Mutating a nanobody against bacterial thioredoxin

Target, bacterial thioredoxin: MKMVKYVESIDEFKEYVGSGKVVMDFYAEWCGPCKMLTPVLEEVSKKLEGQVRIVKCDIDKFPEIASAFKVMSVPTLIYFQDGKAITAMSGYMPEPQLLNWISEAQKKAA

Starting nanobody, numbered sequentially along the chain: DVQLQASGGGSVQAGGSLRLSCVASQNIELMLELGWYRQVPGSQRERVALIKVKSIEYAGSVEGRFTISRDNAKNSIYLQMNNLKPEDSAVYYCRAAAADDYWGQGTQVTVSS

This is the structural model for those sequences.
Amino acid sequence: MKMVKYVESIDEFKEYVGSGKVVMDFYAEWCGPCKMLTPVLEEVSKKLEGQVRIVKCDIDKFPEIASAFKVMSVPTLIYFQDGKAITAMSGYMPEPQLLNWISEAQKKAA
Amino acid sequence: DVQLQASGGGSVQAGGSLRLSCVASQNIELMLELGWYRQVPGSQRERVALIKVKSIEYAGSVEGRFTISRDNAKNSIYLQMNNLKPEDSAVYYCRAAAADDYWGQGTQVTVSS
Repeated sequence: MKMVKYVESIDEFKEYVGSGKVVMDFYAEWCGPCKMLTPVLEEVSKKLEGQVRIVKCDIDKFPEIASAFKVMSVPTLIYFQDGKAITAMSGYMPEPQLLNWISEAQKKAA
Repeated sequence: DVQLQASGGGSVQAGGSLRLSCVASQNIELMLELGWYRQVPGSQRERVALIKVKSIEYAGSVEGRFTISRDNAKNSIYLQMNNLKPEDSAVYYCRAAAADDYWGQGTQVTVSS
């Protein structure tokens, strides 16, 4: 069973980012670094269960979402808190760095 | 990027009504916040009404008199202003937010006694 959720509609995207703490991973099926990032996101999702939700959005299925959030490359992660986009990062990152990035993003939102 | 065009301002006597419109150049369905702000010269811009993903908020001074709404099909945000008071006179600015904030150019509302 996947711990990481996938966006399947625009309404669902808005529900995910509209409240609480969310990391949105913008990815594409053809993206090698995105594939490397998936197991890292699964581990981080387990560690942050109940605190920060990890969600994935396929930019080919939802180009309008990618455009609205100025996603120019994949993978791109955007941290949302309480319905606001706080900060973004692009590219692969191993688990310790990703956890640190999320911690720093939470500080920016405070 | 996203351009916002505000309209609907004008002059009205106290107790009257106006409806402001704001048309976006892009789909507003994905905006996380939509709102109206107002400003008198020499003062800070004041929040009037906001549509958030899961809530709608109003400044206390306008609650019960103003109604914010949206029409995604028309890429438009509205502010219905009823029972207007001279204190409501200001330039009204619409705002839309996703990754960035986008602001309309403003529309003047003048309420006379």

All structures and outcomes here are computed, so every change in binding is a prediction rather than a measurement.

The first mutant pairs p.Lys54Asp in CDR2 with p.Asp100Tyr in CDR3, and it underperforms the starting nanobody in silico. Lys54 forms a salt bridge with target Glu15 and a hydrogen bond to Ser19, whereas aspartate finds no stable partner. Tyr100 rests against target Lys70 but cannot replace the salt bridge Asp100 makes there. Either loss could be responsible, and the starting design remains the parent.

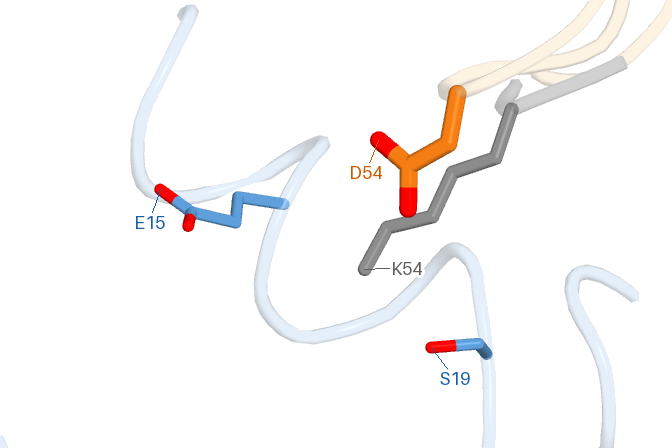
The p.Lys54Asp site near target Glu15 and Ser19, with the old side chain gray, the new one orange and target residues blue. Here and below, any dashes link polar atoms that lie close in one sampled model; some don't hold up in repeat predictions, and the text doesn't count them.

With p.Leu30Tyr in CDR1, the nanobody underperforms its parent in silico. Leu30 lies on a helical patch of the target formed by Ile10, Glu64, Ile65 and Ala68. Tyrosine loses Ala68 while keeping the rest, and a new contact between binder Ala99 and target Lys70 does not compensate. The long, flat ring probably fits this patch less snugly.

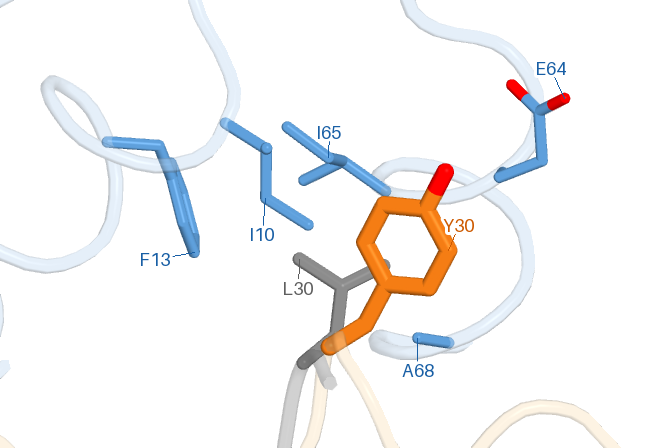
The p.Leu30Tyr mutation with target Ile10, Phe13, Glu64, Ile65 and Ala68.

Combining p.Leu32Gln in CDR1 with p.Asp100Asn gives a mutant that underperforms badly in silico. No reliable complex emerges, so only the parent's contacts can guide us. There, Leu32 sits among target Val17, Phe69, Phe80 and Gly83, a greasy site where a polar amide would be poorly satisfied. Asparagine also removes the charge that pairs with target Lys70.

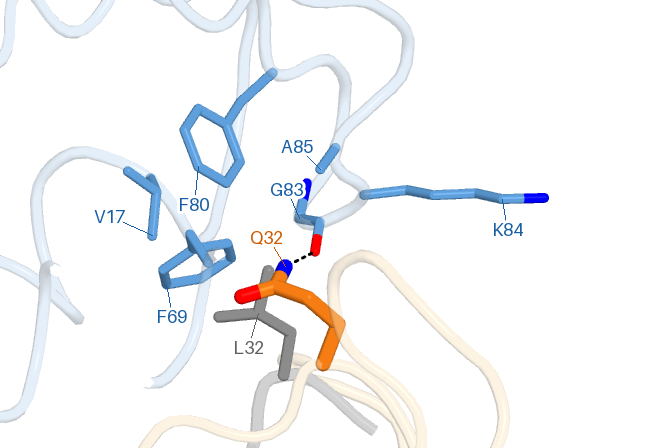
The p.Leu32Gln mutation with target Val17, Phe69, Phe80 and Gly83.

The CDR3 mutations p.Asp100Arg and p.Tyr102Trp together underperform by a wide margin in silico, and the model cannot place the nanobody with confidence. Arginine would put a positive charge beside target Lys70, turning attraction into likely repulsion. Tyr102 only grazes that lysine, but a cost from the larger tryptophan cannot be excluded.

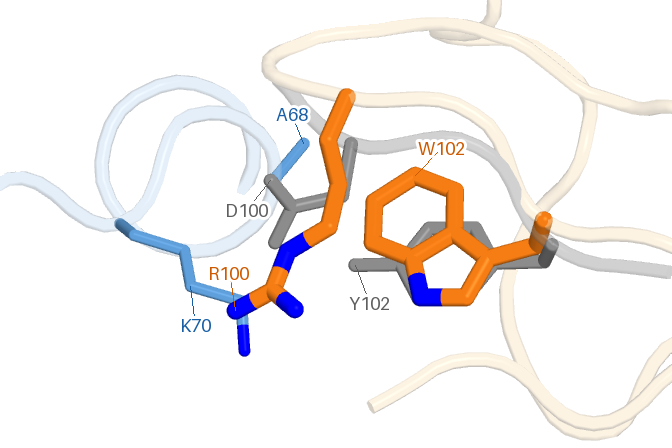
The p.Asp100Arg and p.Tyr102Trp mutations with target Ala68 and Lys70.

Next come p.Ala99Val and p.Asp100Tyr, both in CDR3, and this mutant underperforms in silico. Valine touches target Phe69 as alanine does, gaining no new partner, while tyrosine again trades the Lys70 salt bridge for simple packing. Elsewhere, binder Leu32 picks up target Lys84, and binder Lys54 loses its hydrogen bond to Ser19. The missing salt bridge is a plausible cause.

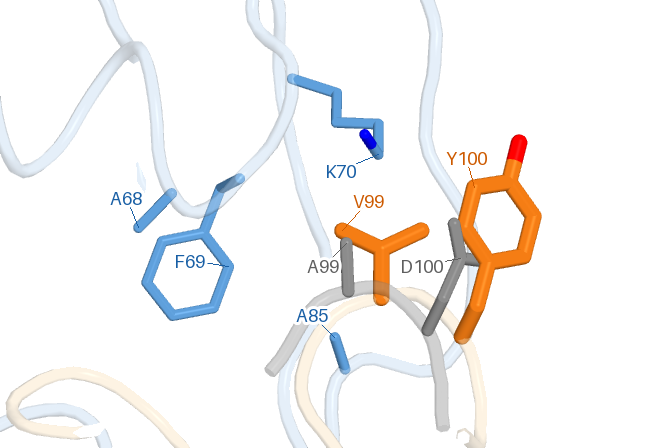
The p.Ala99Val and p.Asp100Tyr mutations with target Ala68, Phe69, Lys70 and Ala85.

In CDR2, p.Ser55Gly performs on a par with the parent in silico and is not kept. Neither serine nor glycine makes a lasting contact with the target. The neighboring Lys54 does let go of target Glu15 and Ser19, at no apparent cost, which suggests that these polar links contribute little.

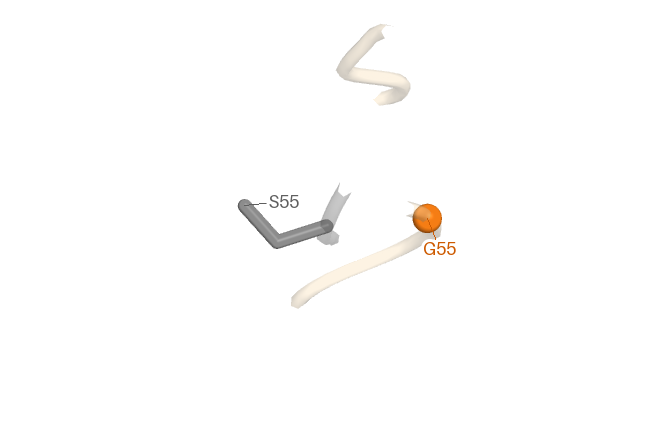
The p.Ser55Gly mutation, with no target residue close enough to be drawn.

A mutant carrying p.Leu32Thr and p.Asp100Glu underperforms in silico. Threonine hydrogen-bonds to the backbone of target Gly83 but no longer reaches Val17, Phe69 or Phe80. Glutamate preserves the salt bridge to target Lys70, so the lost hydrophobic packing is the likelier explanation. Around target Lys14, a backbone hydrogen bond from binder Glu29 disappears, as does an unfavorable approach by the framework's Arg70.

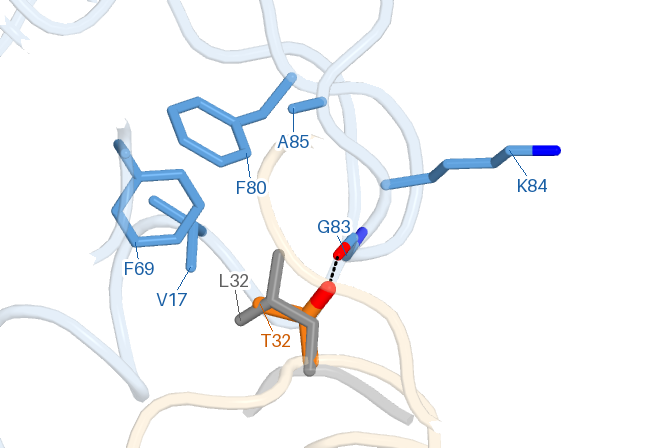
The p.Leu32Thr mutation with target Val17, Phe69, Phe80 and Gly83.

On its own, p.Leu32Pro underperforms severely in silico, leaving no dependable binding pose. Here the damage can be assigned to position 32. Proline probably lacks leucine's reach toward target Phe69 and Phe80, and its ring may also distort the binder's backbone.

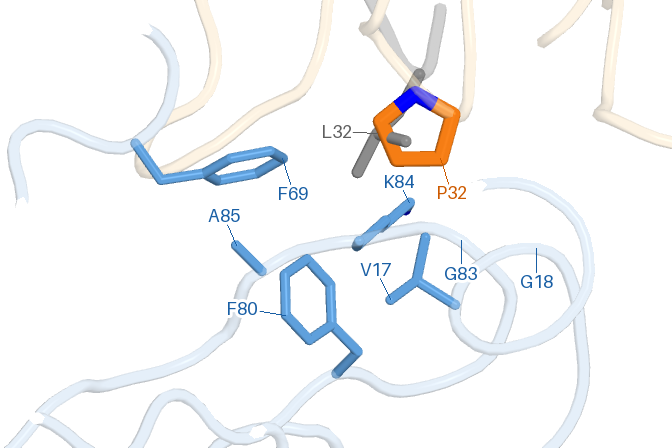
The p.Leu32Pro mutation with target Val17, Phe69, Phe80 and Gly83.

The single CDR1 mutation p.Glu29Asn outperforms the parent in silico. Glu29 leans on target Ile10 and makes a backbone hydrogen bond with Lys14, but its carboxylate sits close to that of target Asp11. Asparagine gives up the Ile10 contact, keeps the backbone bond and adds another hydrogen bond to Lys14. A neutral amide seems to relieve the repulsion while still serving the lysine. This mutant becomes the parent.

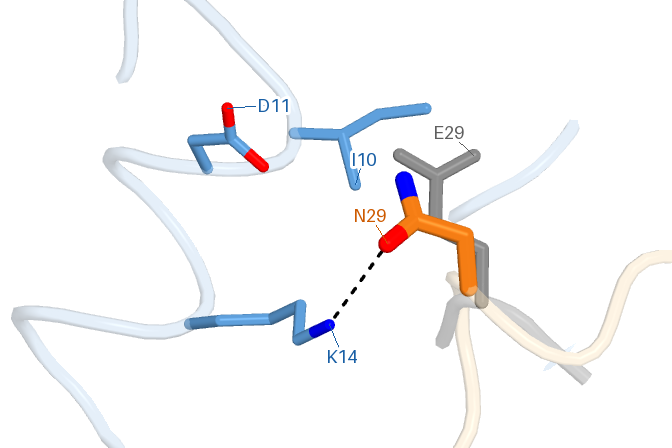
The p.Glu29Asn mutation with target Ile10, Asp11 and Lys14.

Adding p.Leu30Pro in CDR1 and p.Val53Leu in CDR2 yields a nanobody that outperforms this parent in silico. Proline holds on to target Ile65 and Ala68 and relinquishes Ile10 and Glu64. Its neighbors take these up, Asn29 meeting Ile10 and Asn27 meeting Glu64, while binder Gln26 gains a hydrogen bond to target Ser67. Proline may be setting the loop in a better shape.

Leu53, meanwhile, keeps valine's contacts with target Lys14 and Gly18 and extends to Val17, which binder Leu32 now leaves. Neither mutation is tested alone, so the credit cannot be divided, and both pass into the new parent.

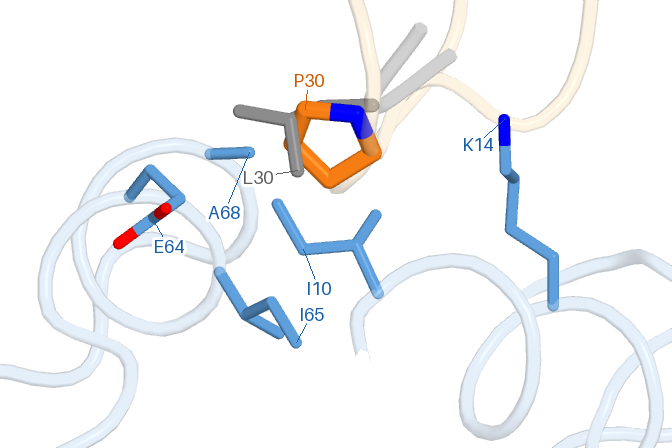
The p.Leu30Pro mutation with target Ile10, Glu64, Ile65 and Ala68.

When p.Asn29Tyr is joined by p.Lys54Arg, the result underperforms in silico. Tyrosine spreads over target Ile10, Asp11 and Lys14 and hydrogen-bonds to Asp11, but of asparagine's bonds to Lys14 only the backbone one survives. Arginine makes a salt bridge with target Glu15, where this parent's Lys54 merely brushes Gly18 and Ser19. Binder Ala99 also loses a backbone hydrogen bond with target Ala68. The lost bonds may outweigh the gains, though the contacts give no clear explanation.

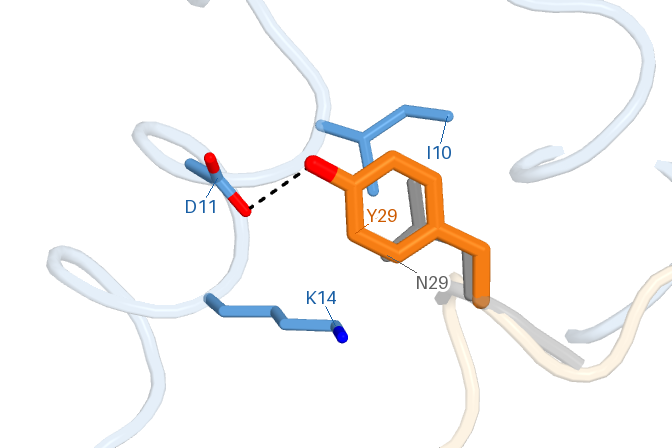
The p.Asn29Tyr mutation with target Ile10, Asp11 and Lys14.

Two CDR3 mutations, p.Ala97Ser and p.Ala99Trp, together outperform the parent in silico. Position 97 stays clear of the target with either side chain. Tryptophan retains Ala99's backbone hydrogen bond with target Ala68 and its packing against Phe69 and Lys70, then reaches across to Ile78, Ala85, Thr87 and Ala88 on the target's strands. The indole appears to cover a largely nonpolar surface that alanine, and the earlier valine, are too short to reach. That is the likely source of the gain, although serine could help indirectly. Both are carried forward.

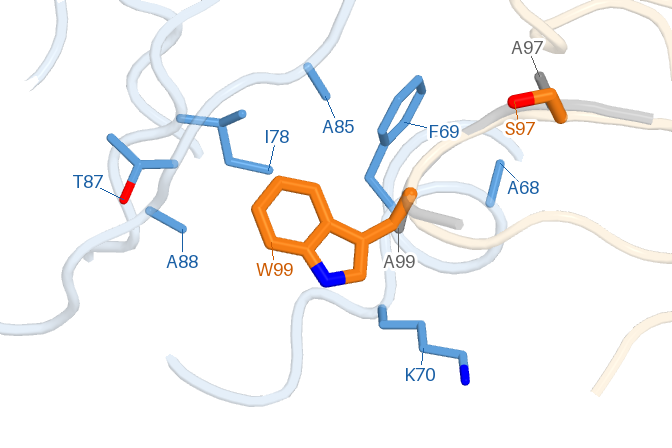
The p.Ala99Trp and p.Ala97Ser mutations with target Phe69, Lys70, Ile78, Ala85, Thr87 and Ala88.

Introducing p.Asn29Asp with p.Leu53Asp makes the nanobody underperform drastically in silico, with no trustworthy pose. Judging from the parent, Asp29 would restore a negative charge near target Asp11. Asp53 would replace leucine's packing on target Lys14, Val17 and Gly18 with a carboxylate that prefers water. Either could destabilize the complex.

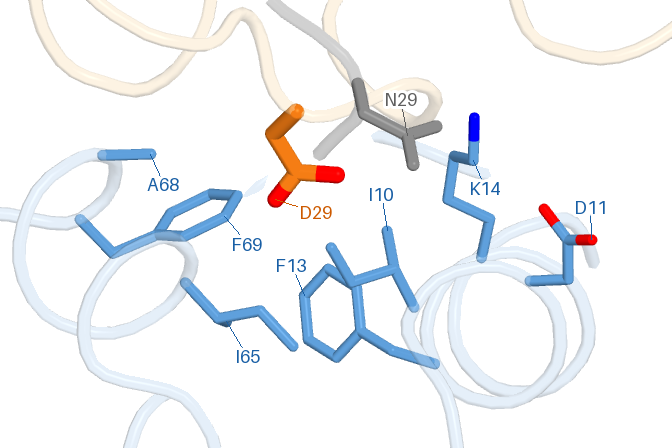
The p.Asn29Asp mutation, laid onto the parent's pose, with target Ile10, Asp11 and Lys14.

The pairing of p.Lys54Gln with p.Ala98Trp in CDR3 underperforms heavily in silico, and its placement on the target is uncertain. In the current parent, Lys54 touches target Gly18 and forms the salt bridge with Glu15, which glutamine cannot do. That link seemed dispensable earlier, so suspicion falls more on position 98. Alanine there lies against target Ala68 and Phe69, perhaps leaving no room for an indole.

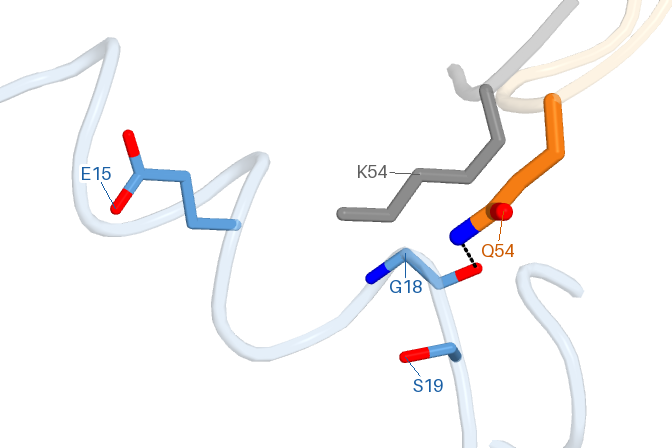
The p.Lys54Gln mutation with target Glu15, Gly18 and Ser19.

With p.Pro30Ser and p.Tyr102Ser, the mutant greatly underperforms its parent in silico. Ser30 keeps target Ile65 but loses Ala68, and Ser102 gives up tyrosine's glancing contact with Lys70. Binder Asn27 also leaves target Glu64, and Trp99 loses its backbone bond with Ala68. A small, polar, more flexible residue at position 30 may loosen the loop, though Tyr102 could also be supporting CDR3.

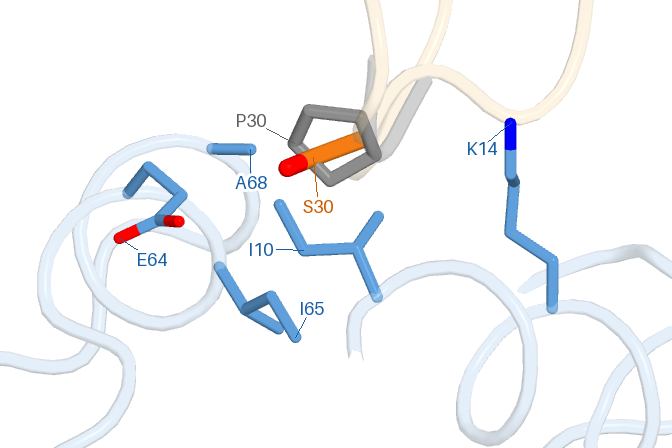
The p.Pro30Ser mutation with target Ile10, Glu64, Ile65 and Ala68.

A mutant bearing p.Leu53Ile and p.Ala98Arg underperforms sharply in silico. Isoleucine, branched close to the backbone like the original valine, touches target Lys14 and Gly18 but misses Val17. Arginine keeps alanine's packing and hydrogen-bonds to the backbone of target Ala68, yet brings its charge near Lys70. The binder's Gln26, Asn27 and Leu32 lose target Ser67, Glu64 and Phe80, respectively, as though bulk or repulsion were nudging the nanobody out of register.

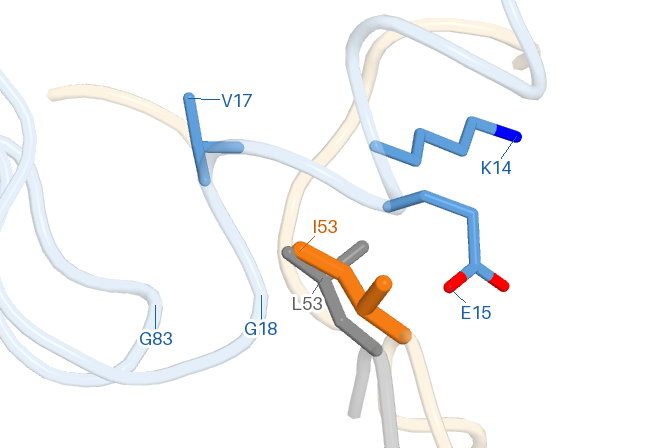
The p.Leu53Ile mutation with target Lys14, Val17 and Gly18.

The best design overall carries p.Glu29Asn, p.Leu30Pro, p.Val53Leu, p.Ala97Ser and p.Ala99Trp. It far outperforms the starting nanobody in silico, and its interface is modelled with confidence.

Final nanobody: DVQLQASGGGSVQAGGSLRLSCVASQNINPMLELGWYRQVPGSQRERVALIKLKSIEYAGSVEGRFTISRDNAKNSIYLQMNNLKPEDSAVYYCRASAWDDYWGQGTQVTVSS

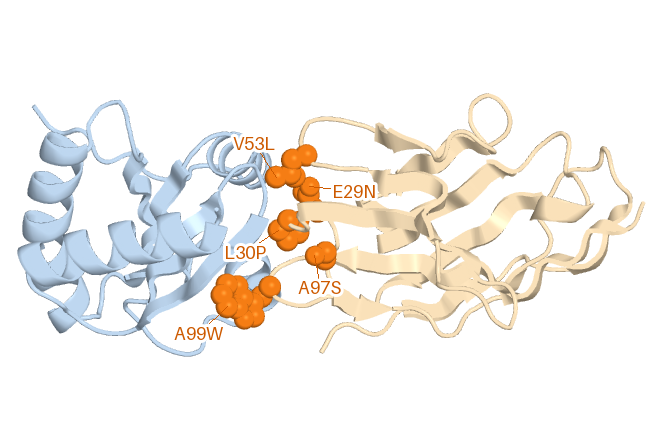
The final complex, with the target pale blue, the binder pale orange and the side chains that differ from the start as orange spheres.

Against this thioredoxin, the predictions favor well-fitted nonpolar side chains around target Phe69 and the nearby helices. They favor leucine at binder position 32 against Phe69 and Phe80, tryptophan at 99 reaching onto the strands, and a small residue at 98. Proline at 30, on target Ile65 and Ala68, and leucine at 53, reaching Val17, are favored as a pair. Among the polar positions, the preference is for a neutral amide at 29 to bond with target Lys14 and an acid at 100 to meet Lys70, while the salt bridge from Lys54 seems secondary.

The predictions argue against polar residues or proline at 32, tyrosine or serine at 30, negative charge beside target Asp11 or at binder position 53, bulk at 98, and positive charge near target Lys70. Many of these warnings come from double mutants, so they are less certain than the lessons of the single mutations.